An aspartate on a helix otherwise rich in serines and aliphatic side chains was the most distinctive residue of this site on a Roadblock/LC7 domain-containing protein. The binder was a 118-residue nanobody.

Target sequence: MIWMMDGGALSLGFDKDQIGWAYRNAKEAEALLTVAREAQSAMVSQELVERALAKSFSAFLKLTSCTLILDPQGQVAQAQVAPRNLVMKFTNLYKKCLSAVREGRLSNLDSLKVGELLNSACLSIIDSVLVSCQ

Starting nanobody: QVQLVESGGGLVRPGGSLRLSCAASGSSVRFGDMGWYRQAPGKQRELVARINILDYPIYADSVKGRFTISRDNAKNAVYLQMNSLKPEDTAVYYCNARRYPGGRRDYWGQGTQVTVSS

This is the structural model for those sequences.
């Protein structure tokens, strides 16, 4: 917890419960994608992928609300894994993923890959927070 | 079967530069995160630099401003440009990669020696 607890840590933004909540939501997204892979209907599979995207985004939003303690000039009060440019990158990826899936032009396999991409990015960010807190 | 192969280590004088490379064999595997760790004799392995799935880098405080991590997703490769090298940077440098689709799996290279000596 180097940057979260002492000498610049985000003590207000990162605790075990918030990281745990984010991780649980990312695991729920993973479970939805697993079910979507086995779905008999393309429409059901697409609905499950959309729900997984929403879960991945919810997990990310919780993490970013914990890491966006910045002064008016963008100076980081604590070291963090989710700076402004990372937040923009993830949000833009989410919007692209959701739009692509909703347009209905992707194969079921490609829709699953889109869902897996977003959730993998979410897990990657959670892991970056965990590495930074050691 | 995925193997990570490091290269670019060697002996260099203080103030010098080295560029480490790490490439994955088993080309069907796509990694989310890639990075570098190092271990000096008698010390624990420590993070040097890591780049996440969104190409966001993290650096250890001791190397910020001197080292730069980058990746080439088409080649499944990660690089570490090390400038202004110090004797304290002497260690075995290990490549690490993490795969997310289908679970979290860590892969480690065998290491490459970097020696900074006057």
């Amino acid at each position: 917890m180097i940057w979260m607890m002492d000498g610049g840590a985000l003590s207000l933004g990162f605790d075990k419960d918030q990281i745990g909540w984010a991780y649980r939501n990312a695991k729920e997204a993973e479970a939805l994608l697993t079910v979507a892979r086995e779905a008999q209907s393309a429409m059901v599979s697409q609905e499950l992928v959309e729900r997984a995207l929403a879960k991945s985004f919810s997990a990310f939003l919780k993490l970013t609300s914990c890491t966006l303690i910045l002064d008016p000039q963008g100076q980081v009060a604590q070291a963090q894994v989710a700076p402004r440019n990372l937040v923009m990158k993830f949000t833009n990826l989410y919007k692209k993923c959701l739009s692509a899936v909703r347009e209905g032009r992707l194969s079921n396999l490609d829709s699953l890959k889109v869902g897996e991409l977003l959730n993998s990015a979410c897990l990657s960010i959670i892991d970056s927070v965990l590495v930074s807190c050691q | 079967q995925v193997q990570l192969v490091e290269s670019g280590g060697g002996l260099v004088r203080p103030g010098g530069s080295l560029r480490l490379s790490c490439a994955a064999s088993g080309s069907s595997v796509r990694f989310g995160d890639m990075g570098w760790y190092r271990q000096a004799p008698g010390k624990q392995r420590e993070l040097v630099a890591r780049i996440n799935i969104l190409d966001y880098p993290i650096y250890a405080d001791s190397v910020k401003g001197r080292f730069t991590i980058s990746r080439d997703n088409a080649k499944n490769a990660v690089y570490l440009q090390m400038n202004s090298l110090k004797p304290e940077d002497t260690a075995v440098y290990y490549c690490n990669a993490r795969r997310y689709p289908g679970g979290r799996r860590d892969y480690w290279g065998q290491g490459t020696q970097v020696t900074v000596s006057s």

All structures and outcomes here were predicted by a model, and none was verified by measurement. Numbering runs sequentially along each chain, without an antibody numbering scheme.

The aspartate was target D127. In the starting design, the binder's CDR3 met it with salt bridges from R98 and R104 and a hydrogen bond from Y100. In CDR2, I53 lay against target S120, A121 and S124, while L54 and Y56 covered a largely hydrophobic patch around target L86. Each design was compared with its parent, the best design up to that point.

## Design 1: R104K

The first swap was R104K, in CDR3, and predicted binding worsened greatly. The arginine had rested against target Y23 and paired with D127, whereas the lysine variant could not be placed reliably. Lysine keeps the charge, so the flat guanidinium group, with its extra hydrogen-bond donors, probably mattered in this parent.

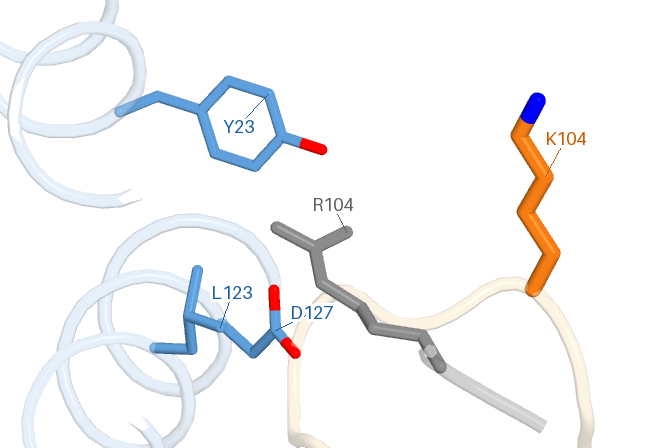
R104K overlaid on the parent's pose, with the old side chain gray, the new one orange, and target Y23, L123 and D127 blue. Only one of the repeated predictions is pictured each time, with dashes for its possible hydrogen bonds; only those that persist from model to model count as bonds in the text.

## Design 2: R104S

According to the model, R104S sharply decreased binding. No dependable pose emerged. Serine has neither the reach nor the charge for arginine's contacts with target Y23 and D127, which may explain the loss. R104 stayed.

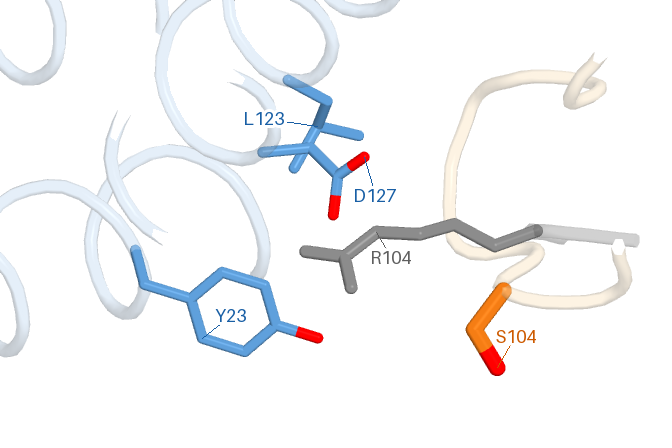
R104S beside target Y23, L123 and D127.

## Design 3: I53V

Under I53V, in CDR2, the predicted affinity moved far downward. Isoleucine had covered target S120, A121 and S124, with a backbone hydrogen bond to S124, and valine left the docking uncertain. Such small target residues may need the longer side chain to fill the space above them.

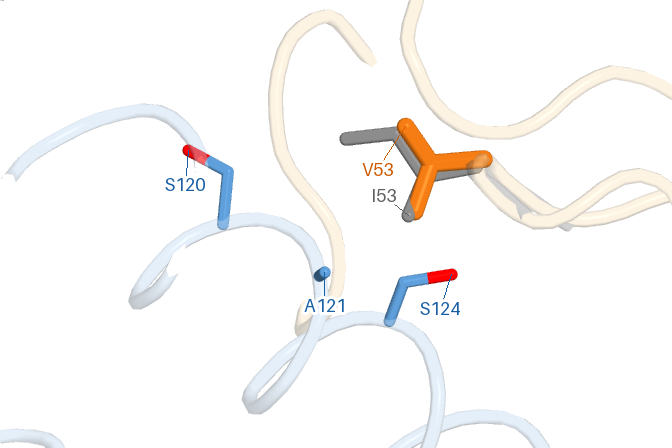
I53V overlaid on the parent's pose, with target S120, A121 and S124.

## Design 4: D33L

With D33L, in CDR1, the binder was predicted to underperform the parent badly. The aspartate had hydrogen-bonded to target S124, and the variant found no convincing pose. Leucine may have been too bulky or too nonpolar beside that hydroxyl.

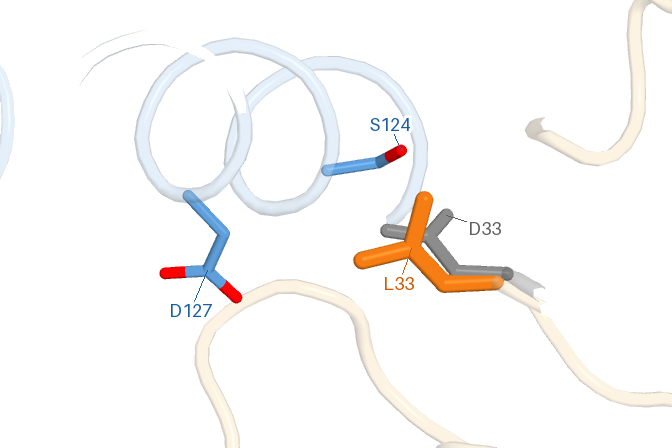
D33L overlaid on the parent's pose, near target S124 and D127.

## Design 5: P101A

The computed effect of P101A on binding was an improvement. This CDR3 proline had only grazed target S120, whereas alanine settled against target E116. Binder I53 and L54 gained target L117 and L93, respectively, although I53 lost its packing and hydrogen bond with S124, and binder I58 left S128. Removing the rigid ring may have let the loop seat better. This design became the parent.

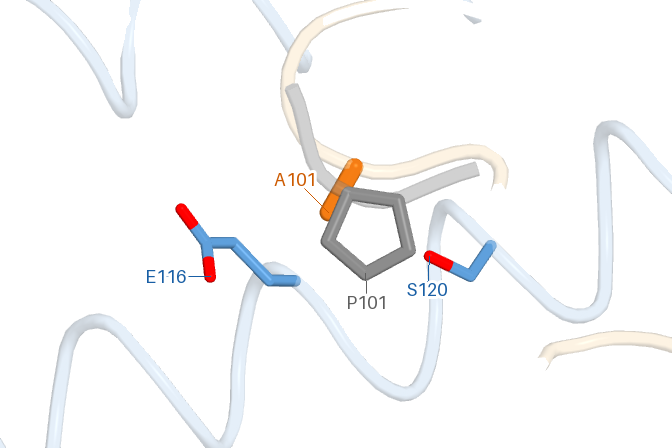
P101A with target E116 and S120.

## Design 6: Y100F

After Y100F, in CDR3, predicted binding deteriorated severely. The ring still lay across target S120, L123, S124 and D127, and binder I58 regained target S128, but the hydrogen bond to D127 went with the hydroxyl. This parent apparently depended on that bond.

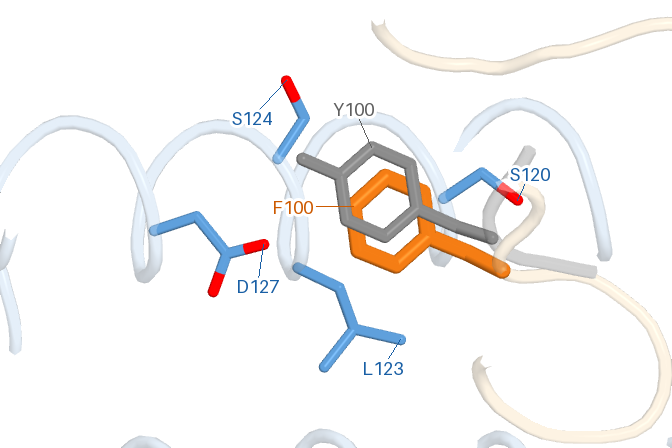
Y100F against target S120, L123, S124 and D127.

## Design 7: Y100D

Next came Y100D, and modelled binding worsened greatly. The complex had no reliable arrangement. Aspartate removed the ring that had covered the helix and would have put a negative charge near target D127, both plausible costs.

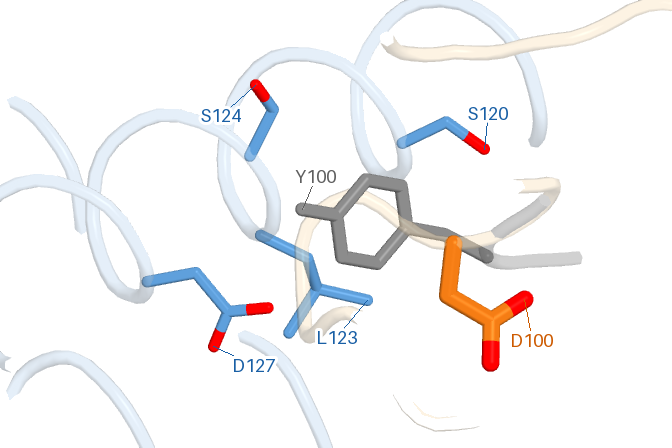
Y100D overlaid on the parent's pose, with target S120, L123, S124 and D127.

## Design 8: D33S

According to the model, D33S increased binding. Serine only brushed target S124, giving up the aspartate's hydrogen bond, and the pose shifted. Binder I58 gained target S128 and V131, while binder L54 lost its packing against K89 and L93. Taken with D33L, this suggested that a small polar side chain mattered more than the bond itself. D33S joined P101A in the parent.

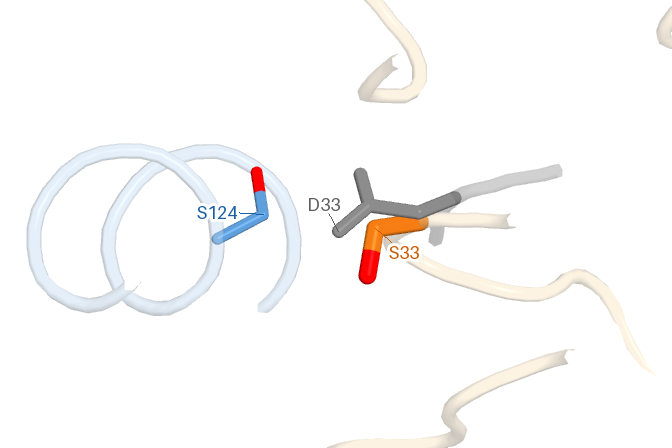
D33S beside target S124.

## Design 9: N52S

Under N52S, in CDR2, the expected affinity fell steeply. The asparagine had made only glancing contact with target S124 and I125, yet the serine variant could not be docked with confidence. Those light contacts did not explain so large a loss.

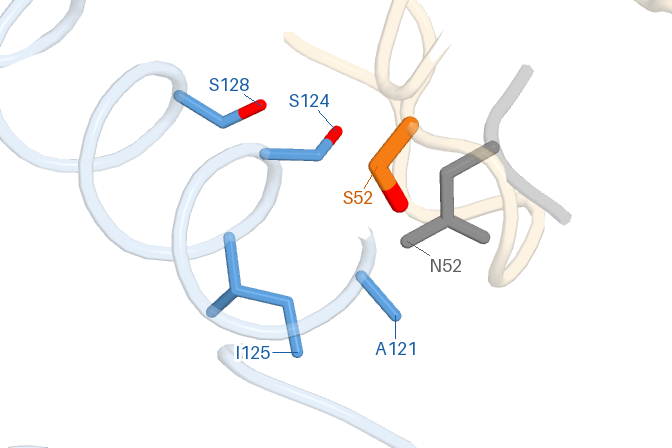
N52S near target A121, S124, I125 and S128.

## Design 10: L54I

With L54I, the binder underperformed the parent in the prediction. Leucine had touched target F90 and A121 and made a backbone hydrogen bond to K89. Isoleucine kept F90 and reached I125, but lost A121 and the bond. Branching closer to the backbone probably suited this patch less well.

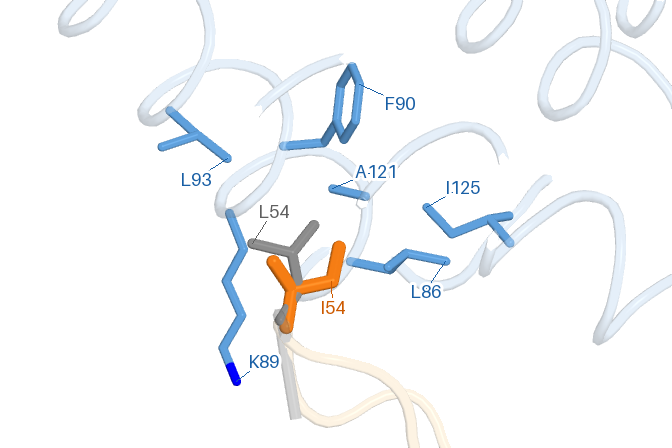
L54I among target L86, K89, F90, L93, A121 and I125.

## Design 11: Y100R

The predicted effect of Y100R on binding was a large reduction. Arginine could in principle pair with target D127, but no credible pose formed. A flexible, charged chain seemed a poor substitute for a ring lying along the helix.

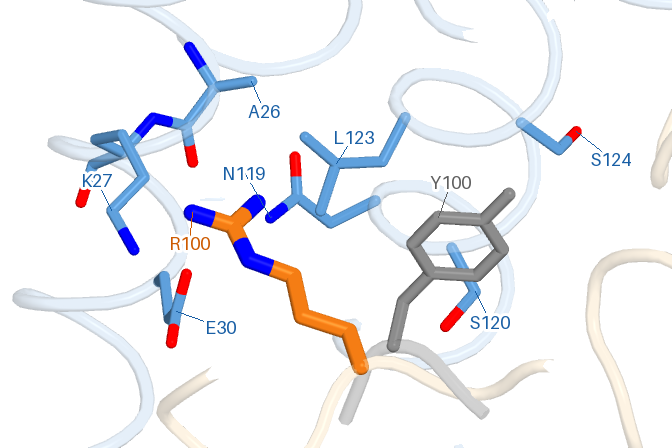
Y100R overlaid on the parent's pose, with target residues including E30, S120, L123 and S124.

## Design 12: Y100F

After Y100F, now on the D33S/P101A parent, computed binding again deteriorated severely. This time even the pose was uncertain. The hydroxyl's bond to target D127 apparently still mattered, and tyrosine stayed.

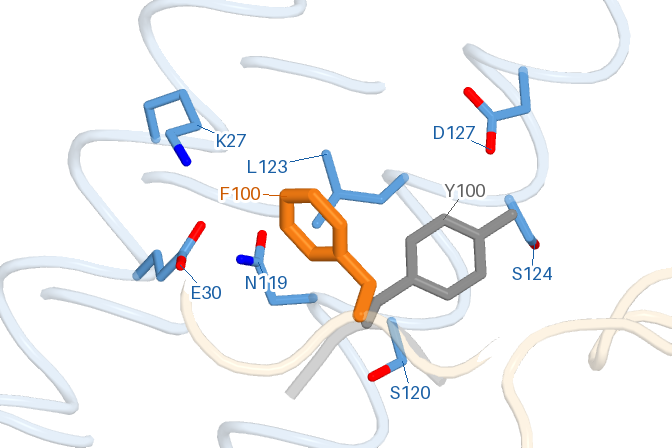
Y100F overlaid on the parent's pose, with target residues including S120, L123, S124 and D127.

## Design 13: G32L/I58V

The swaps G32L/I58V came together, and predicted binding improved. In CDR1, glycine had skimmed target S120 and S124, while leucine made no lasting contact. In CDR2, valine kept target V131 but gave up S128. Elsewhere, binder F31 gained packing against target L117, binder N52 against S124, and binder I53 against S120.

The benefit may thus have come from repositioning neighbouring residues, though neither swap was tested alone. Both were carried forward.

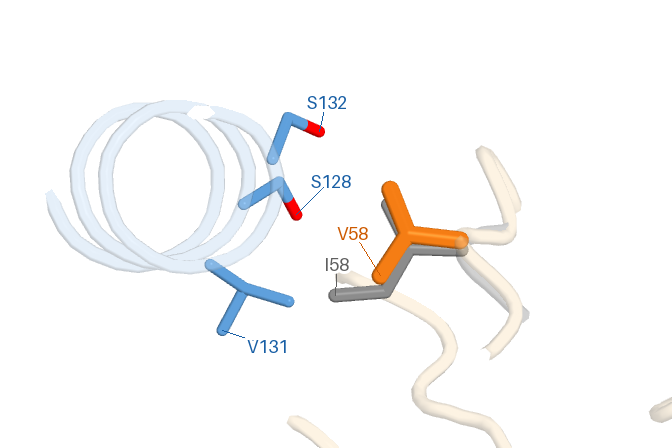
I58V with target S128, V131 and S132.

## Design 14: Y100F

According to the model, Y100F on this new parent left binding about the same. As in design 6, the ring kept its packing and lost the hydrogen bond. Here, however, binder R50 gained a salt bridge to target D127, which may have compensated. With no clear gain, the swap was not kept.

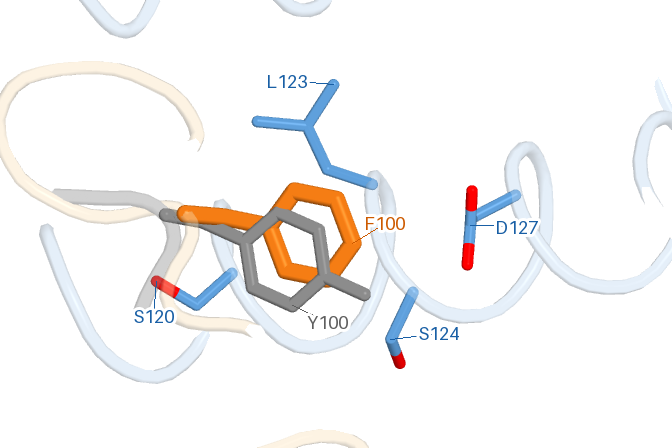
Y100F with target S120, L123, S124 and D127.

## Design 15: N52S

Under N52S, the predicted affinity hardly moved. Serine kept asparagine's contact with target S124 and added I125. Binder Y56 gained target S128, while binder L54 traded L86 for L93 and lost its hydrogen bond to K89. These changes may have cancelled out, in a parent apparently more tolerant than that of design 9. N52 stayed.

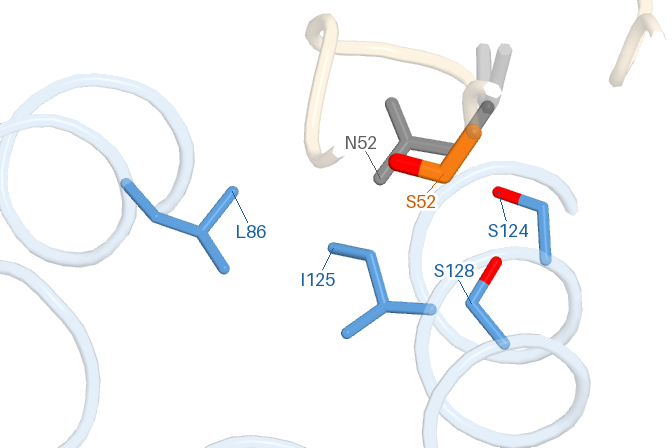
N52S near target L86, S124, I125 and S128.

## Design 16: R98Y

With R98Y, in CDR3, the binder was expected to underperform the parent. The salt bridge to target D127 vanished, and tyrosine found no steady partner on the target. Binder R104 formed a salt bridge with target E30, but that apparently did not make up the loss.

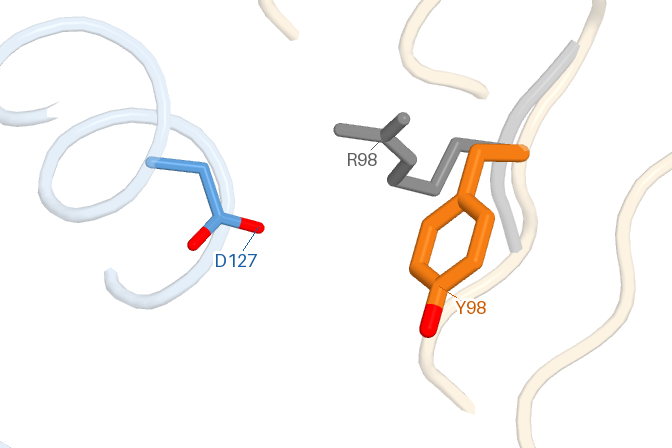
R98Y beside target D127.

## Design 17: R99S/Y100F

The computed effect of R99S/Y100F on binding was roughly neutral. Neither residue at binder position 99 engaged the target consistently, and F100 kept the ring contacts without the hydrogen bond. Binder R50 again paired with target D127 and binder R98 packed against it, while A101 lost target E116. The result resembled Y100F alone, suggesting that R99 contributed little. Neither swap was kept.

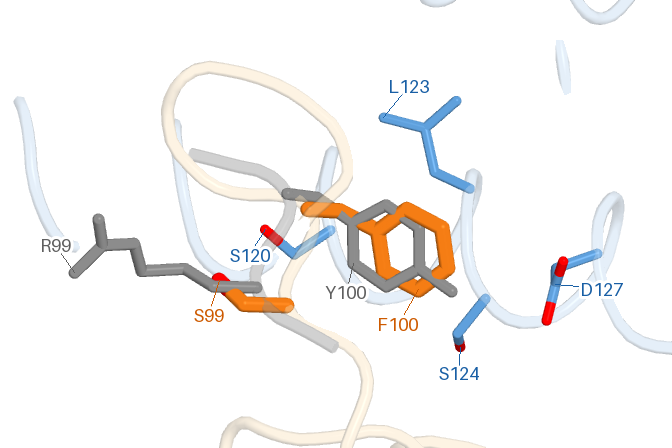
R99S/Y100F with target S120, L123, S124 and D127.

## The best design and its lessons

Design 13, carrying G32L/D33S/I58V/P101A, was the best overall and was predicted to bind far better than the start, with a confidently modelled interface.

Final sequence: QVQLVESGGGLVRPGGSLRLSCAASGSSVRFLSMGWYRQAPGKQRELVARINILDYPVYADSVKGRFTISRDNAKNAVYLQMNSLKPEDTAVYYCNARRYAGGRRDYWGQGTQVTVSS

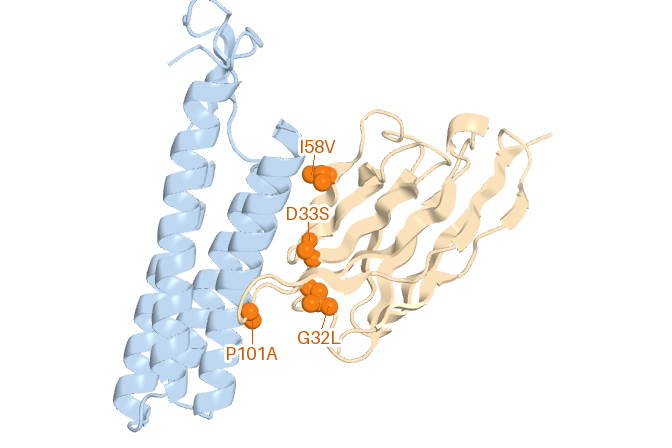
The whole final complex, with the target pale blue, the binder pale orange, and side chains that differ from the start as orange spheres.

The predictions favored meeting target D127 with a positive charge at binder R98 and an aromatic ring at position 100. Tyrosine was the safer ring, since phenylalanine matched it only where binder R50 also reached D127. Along the helices, they favored hydrophobic side chains of particular shapes: binder I53 over target S120, A121 and S124, and binder L54 against L86, K89 and F90, each with a backbone hydrogen bond. Around these, binder Y56 covered target P83 and L86, binder L47 and V58 met V131, and binder F31 met L117.

Small residues were favored at binder positions 33 and 101, as was L32 together with V58. The predictions argued against leucine at 33, valine at 53, isoleucine at 54, tyrosine at 98, and aspartate or arginine at 100. They also favored keeping N52 and R104, with a caveat: serine at 52 was costly in one parent and tolerated in another, and R104, though costly to replace at the start, was not among the final contacts.